Side-chain swaps in a minibinder against a Spirosoma transcriptional regulator

The starting design is a 92-residue minibinder that lays its first and third helices, plus an N-terminal loop, against a mostly helical transcriptional regulator from Spirosoma. The target sequence may be just one domain of that protein. Nothing here has been tested at the bench: the structures and all effects on binding are a model's predictions.

Target: MSYDPHDRFRAAVRQLCRLPDTASALDITQAFVEVRTEMHCLLDSVEDDDVVPYIPAGRLVEEICKTELVAYLEGDDSALWRLRNKVKQAAKLLP

Starting binder: RRKWRRFKRRRRFYIFFRFFDKFLFRLLKKNKKESIPQVFAAFFQVFFDTTTTTDPGEDDDEEEEAERQRIIEDFYDVFLLFLRASIKDRNA

Here is the predicted structure of the unmutated complex.
């Protein structure tokens, strides 16, 4: 159990990326929504003066939600690999 | 203090959606007469009753009402993602 929002976000990312190839779309969506929620919590935990370095990661997570996740849900199964890679990229963008 | 109120609401939002996928699946199998907005309204009422407390002292803060509206809209967008996911799983 971690109190640190950074650790919580990174754990959510790992959980999404560890889902098996046989995972349902509901499981993938649930795991991604957890990543997104922990990003929101992380951004809310940072003082206004310190938030700017976090914004690129937050924007990327929102972009993934609107692009790769939607594409995957609409039938483009190759979008799942792009989604996982971009979520990892969002974690690396954190200061 | 707005950060703490947002933080608590966002955490409750996450917890709620852990249960939401099971209810959504049952509703899609059970009831093909109700429209998507009707199903959403029923589930949002449960979310509102269990995760938010209406503050006493009235709704005299337009900024708070605007924030509440943004939360509702975000909740609906996430609900639609789960709906799409359920449909994709059913067609697989």

The binder's loop and first helix follow the target helix from Glu34 to Asp44. Its third helix covers target Ala25, Leu26, Thr29, Val33 and Leu73, with salt bridges around the edges. Each trial is compared with the parent sequence, meaning the best design up to that point.

Trial 1 is Arg84Tyr/Lys88Gly/Asp89Phe. Arg84 and Lys88 both lie against target Leu73 and pair with Glu74 and Asp77, respectively. Lys88 also touches target Ala25 and Tyr72, hydrogen bonding to the latter's backbone, while Asp89 bonds to the backbone of target Ala25 and Leu26. The result is a large predicted loss. No reliable pose emerges, plausibly because so many neighboring polar contacts are removed at once.

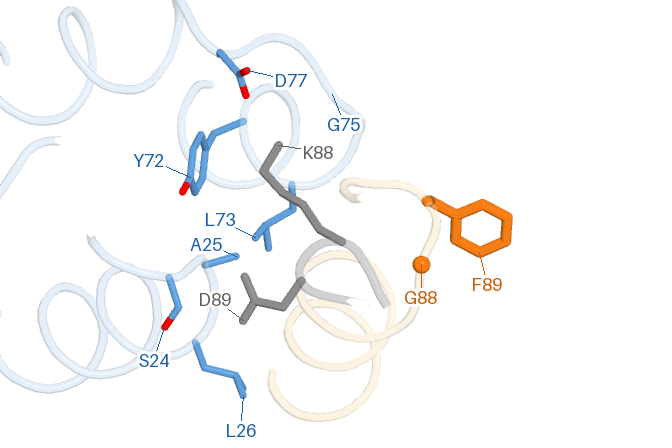
Asp89Phe and Lys88Gly laid onto the parent pose near target Ala25, Leu26 and Asp77, with old side chains gray, new ones orange and target residues blue. The close-ups each come from a single predicted structure, whose polar contacts are dashed; some don't hold up in repeat predictions, and the text doesn't count them.

Trial 2, Arg18Glu/Ser86Asp/Lys88Val, changes the partner of target Glu34, a serine grazing target Leu26, and Lys88 again. It is predicted to weaken binding sharply. The binder shifts, Glu18 finds no lasting partner, and Asp86 still only grazes. Val88 reaches target Ala25 and Leu73 but cannot make lysine's polar bonds, which probably contributes.

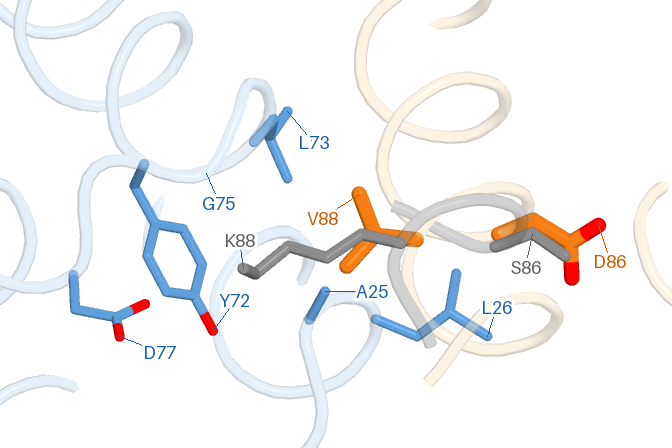
Lys88Val and Ser86Asp near target Ala25, Leu26, Leu73 and Asp77.

Trial 3 makes Arg18Gln/Asp21Ile/Asp89Met, where Asp21 only brushes target Leu26. Binding is predicted to diminish. Gln18 hardly reaches target Glu34, and Ile21 has no stable contact. Met89 rests on target Ser24, Ala25 and Leu26 without the backbone hydrogen bonds, suggesting that bulk is a poor substitute for them.

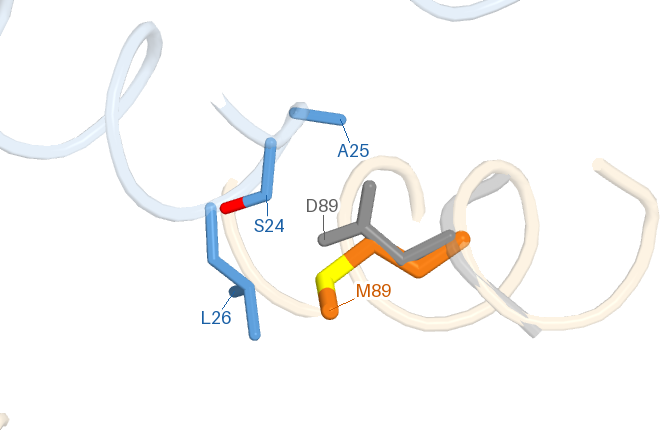
Asp89Met beside target Ser24, Ala25 and Leu26.

Trial 4 takes Arg6Lys/Phe7Trp/Arg10Leu to the loop. Arg6 skims target Asp44, Phe7 sits on Cys41 and Asp44, and Arg10 bonds to His40 and Asp44. Predicted binding is essentially unchanged, so the parent sequence stays. In a shifted pose, Trp7 lies on target Thr37 and Cys41, while Lys6 and Leu10 do little. Binder Tyr14 picks up target Leu26, Asp27 and Gln30, perhaps offsetting contacts the third helix loses.

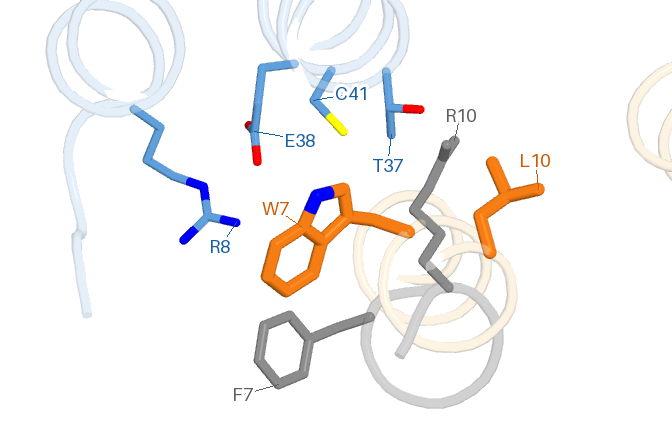
Phe7Trp and Arg10Leu near target Thr37 and Cys41, with the old binder laid onto the new pose.

Trial 5 is Arg10Gln/Arg84Ser/Lys88Pro, replacing the partners of target Asp44, Glu74 and Asp77. A steep predicted loss follows, with no dependable pose. Besides the missing charges, proline may disrupt the end of the binder's helix.

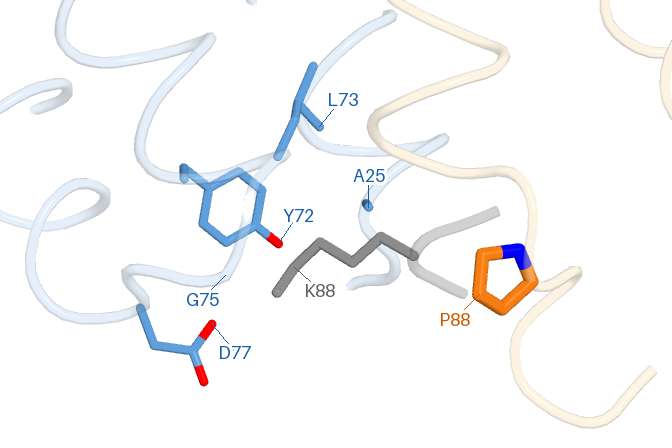
Lys88Pro laid onto the parent pose near target Tyr72, Leu73 and Asp77.

Trial 6, Arg84Leu/Asp89Ile, puts hydrophobic groups in place of the link to target Glu74 and the backbone bonds at Ala25 and Leu26. This is predicted to weaken binding. Leu84 still meets target Leu73, and Ile89 covers Ser24 through Leu26, but the polar bonds go, and binder Leu81 leaves Leu73. Packing alone seems insufficient here.

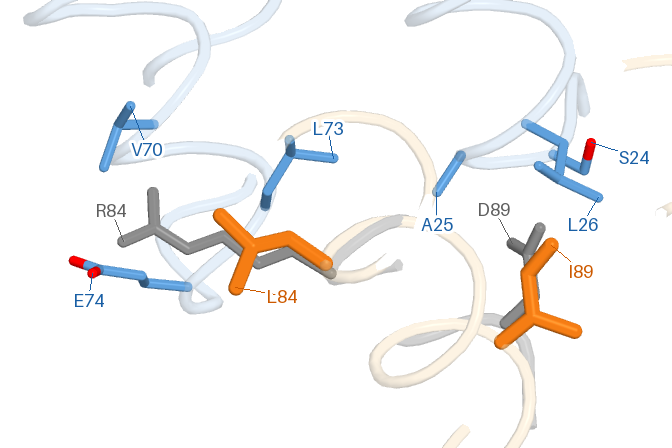
Asp89Ile and Arg84Leu near target Ala25, Leu26, Leu73 and Glu74.

In trial 7, Arg10Glu/Arg84Ile/Lys88Trp again changes the residues paired with target Asp44, Glu74 and Asp77. The predicted loss is large, and the binder cannot be placed with confidence. Tryptophan offers surface but no positive charge, and Glu10 could be repelled by target Asp44.

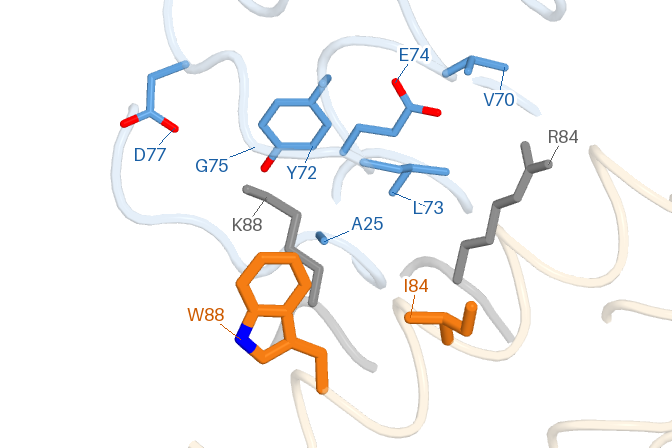
Lys88Trp and Arg84Ile near target Leu73, Glu74 and Asp77.

Trial 8 combines Phe17His/Lys88Gln/Asp89Glu. Phe17 lightly touches target Gln30, and the other two hold the patch around target Ala25. Binding is predicted to diminish greatly, with no trustworthy pose. Both third-helix swaps stay polar, so charge at 88 or side-chain length at 89 may matter, though the three swaps cannot be separated.

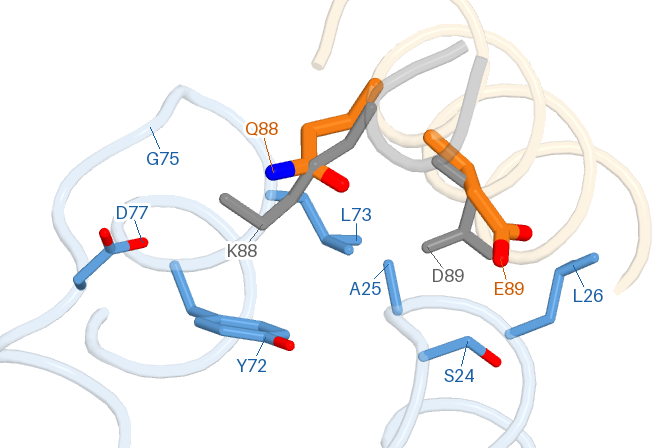
Lys88Gln and Asp89Glu near target Ala25, Leu26, Tyr72 and Asp77.

Trial 9 is Tyr14Trp/Arg18Lys/Asp89Thr. Tyr14 lies on target Thr37 and, like Arg18, bonds to Glu34, while Asp89 holds the target backbone. The outcome is a predicted loss. Neither Trp14 nor Lys18 keeps a stable contact, and Thr89 retains the bond to target Leu26 but not Ala25. Releasing Glu34 is a plausible part of the cost.

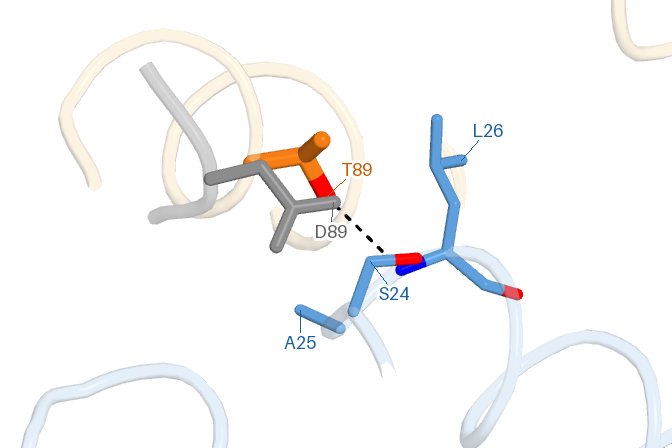
Asp89Thr beside target Ser24, Ala25 and Leu26.

Trial 10, Arg10Tyr/Asp21Ser/Lys22Arg, alters the partner of target His40 and Asp44, the aspartate skimming Leu26, and a lysine with no regular contact. It is predicted to strengthen binding and becomes the parent sequence. Tyr10 and Ser21 touch the target only lightly, but Arg22 forms a salt bridge with target Glu34. Binder Lys29 now pairs with target Asp27, and Leu28 meets Leu26. The first helix's new pairings probably outweigh those Arg10 gives up.

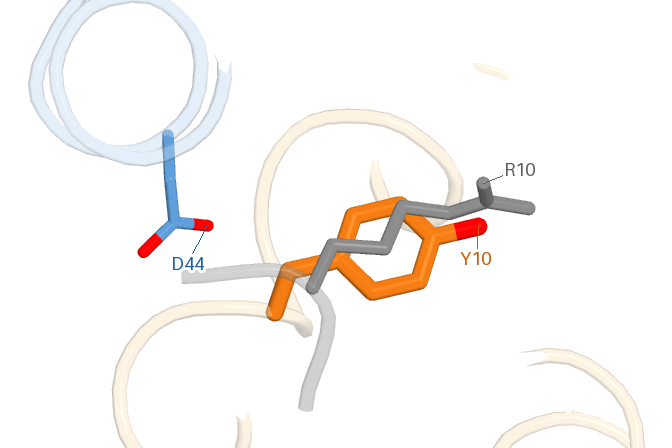
Arg10Tyr near target Asp44, with the old binder laid onto the new pose.

Trial 11 makes Arg11Tyr/Tyr14Gln/Phe25Pro. In the new parent sequence, Arg11 brushes target Asp44 and Ser45, Tyr14 sits on His40 and Cys41, and Phe25 covers Leu26 and Gln30. A predicted loss results. Tyr11 is disengaged, Gln14 moves to target Thr37 and Glu38, and Pro25 keeps only Leu26. Binder Leu28 loses its contact too, possibly because proline distorts the helix.

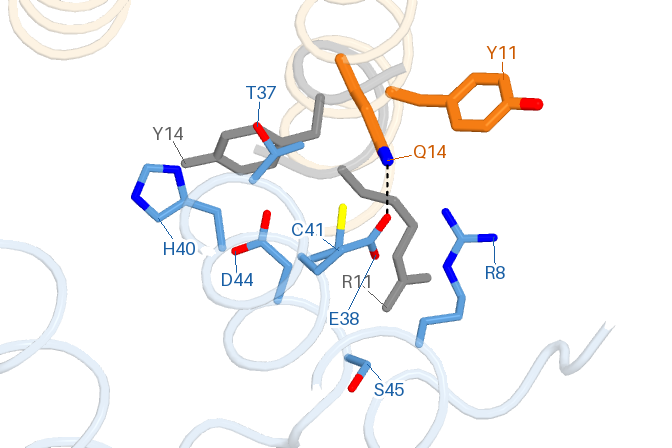
Tyr14Gln and Arg11Tyr near target Thr37, Glu38, His40, Cys41 and Asp44.

Trial 12 revisits positions 14 and 25 with Tyr14Ile/Arg18Ala/Phe25His. Arg18 by now pairs with target Glu38 but also sits close to target Arg8. The set is predicted to boost binding and is carried forward. Ile14 keeps target His40 and Cys41, and His25 keeps Leu26 and Gln30 while adding a hydrogen bond to Asp27. Ala18 gives up a salt bridge but ends the like-charge encounter, which may be affordable now that Arg22 serves Glu34. The binder's loop also gains target Val51, Ile55 and Arg59.

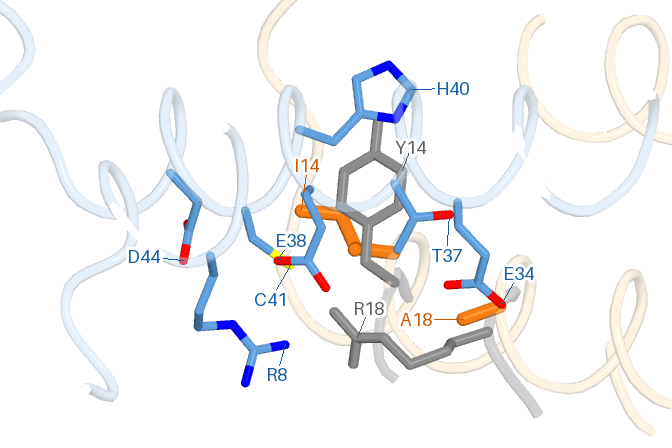
Tyr14Ile and Arg18Ala near target Arg8, Glu38, His40 and Cys41.

Trial 13 is Lys3Pro/Arg68Ala/Lys88Arg. Of these, only Lys88 has steady target contacts, including its salt bridge to Asp77. Predicted binding holds about level, and the parent sequence is kept. Pro3 and Ala68 stay clear of the target. Arg88 preserves the packing and salt bridge and bonds to target Tyr72's backbone, consistent with this site needing a long, positive side chain.

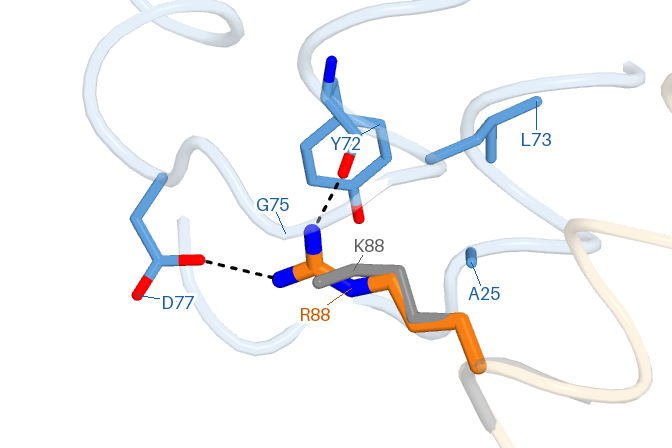
Lys88Arg among target Ala25, Tyr72, Leu73 and Asp77.

Trial 14, Arg1Val/Phe82Tyr, changes a free terminal residue and the ring lying on target Thr29, Gln30 and Val33. It gives a predicted gain and becomes the parent sequence. Tyr82 keeps that packing and adds a hydrogen bond to target Gln30, while binder Phe17 settles onto Val33. Since Val1 makes no stable contact, the added hydroxyl is the likelier cause, although it is never tried alone.

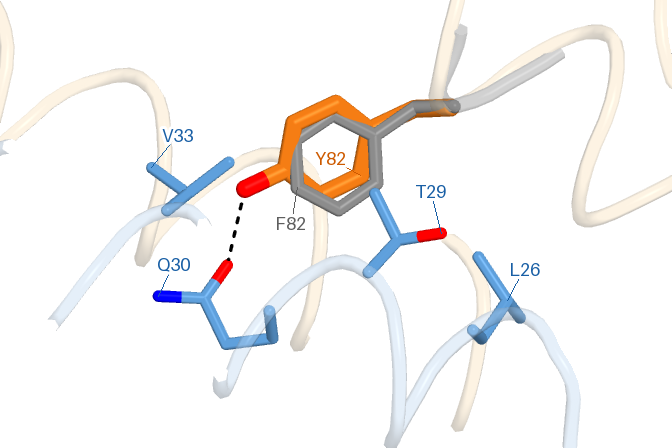
Phe82Tyr against target Thr29, Gln30 and Val33.

Trial 15 pairs Lys3Pro/Ile71Gln, at positions with no persistent target contact. The pair is predicted to weaken binding. Neither new residue engages the target, and binder Ile14 slips off target Cys41 while Ser86 gains Leu26. These contacts do not clearly explain the result.

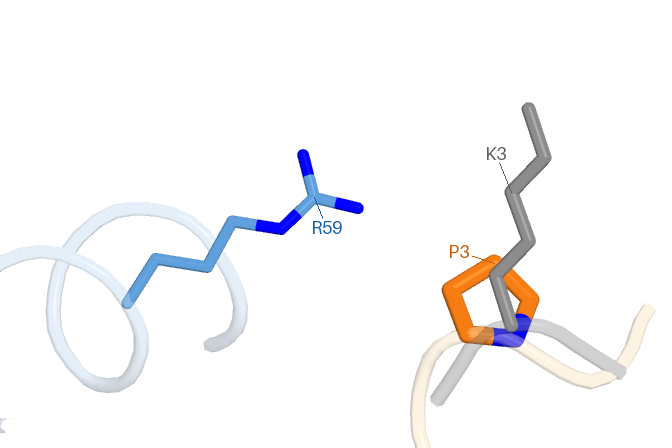
Lys3Pro near target Arg59.

Trial 16 is Ala18Met/Arg22His/Ser86Leu. Ala18 and Ser86 skim target Thr37 and Leu26, respectively, and Arg22 pairs with Glu34. Binding is predicted to diminish severely. Met18 and Leu86 make only glancing contact, His22 loses the salt bridge, and the binder shifts, breaking loop contacts with target Asp48, Val51 and Ile55. Arg22 may help hold the first helix in register.

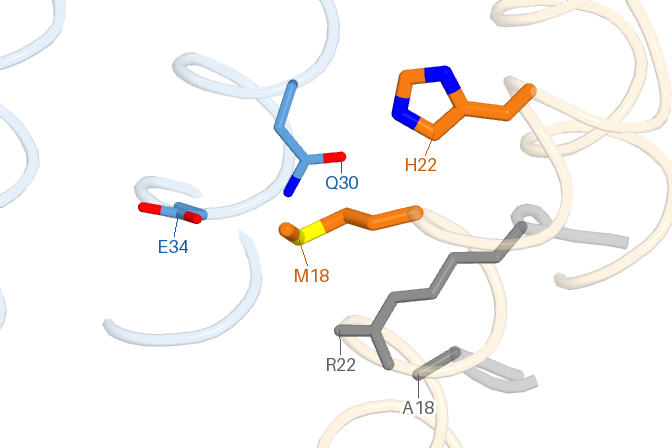
Arg22His and Ala18Met near target Gln30 and Glu34, with the old binder laid onto the new pose.

Trial 17 makes Arg9Gly/Arg70Glu/Asp77Leu. Arg9 sits near the like-charged target Arg36, while Arg70 and the binder's own Asp77 have no steady target partners. The predicted loss is large. Leu77 reaches target Lys66 and the other two make no lasting contact, but the pose moves and binder Trp4 and Phe7 lose packing around target Val51 and Ile55. Glycine might loosen the loop, though the cause is uncertain.

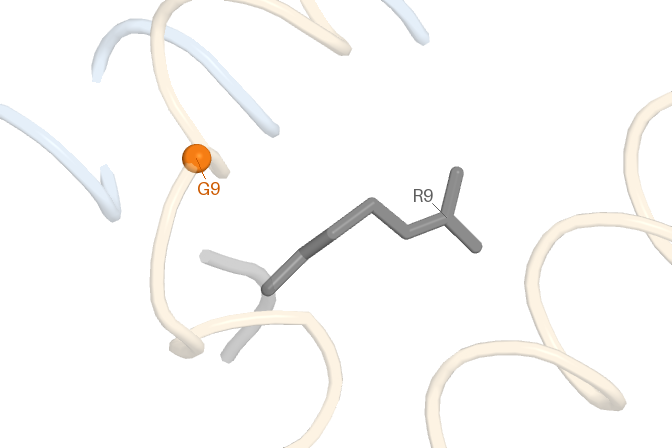
Arg9Gly, with the old binder laid onto the new pose and no target residue close enough to draw.

The best design overall comes from trial 14 and carries Arg1Val/Arg10Tyr/Tyr14Ile/Arg18Ala/Asp21Ser/Lys22Arg/Phe25His/Phe82Tyr. It shows a large predicted gain over the start, with a confidently modelled interface.

Final binder: VRKWRRFKRYRRFIIFFAFFSRFLHRLLKKNKKESIPQVFAAFFQVFFDTTTTTDPGEDDDEEEEAERQRIIEDFYDVFLLYLRASIKDRNA

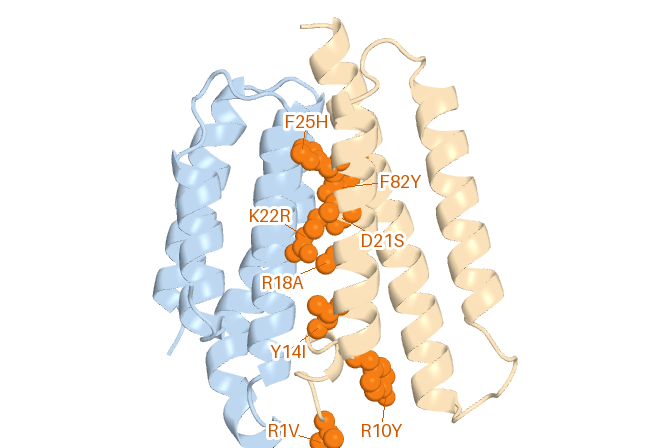
The final complex, with the target pale blue, the binder pale orange and side chains that differ from the start as orange spheres.

For this target, the predictions favor a long, positive side chain at binder position 88, reaching across target Leu73 to Asp77, and aspartate at 89 to bond with the backbone of Ala25 and Leu26. At 82 and 25 they favor rings that both pack and hydrogen bond: tyrosine at target Gln30, and histidine at Leu26 and Asp27. The first helix does best with isoleucine at 14 against target His40 and Cys41, arginine at 22 for Glu34 and, with that in place, a small residue at 18. The loop's aromatic Trp4 and Phe7 cover the patch around target Ile55.

The predictions disfavor removing the charge at 88, trading the polar bonds at 84 and 89 for hydrophobic bulk, and putting proline in the contacting helices. Even positions that hardly touch the target deserve caution. Because every trial combines swaps, these preferences for individual residues remain inferences.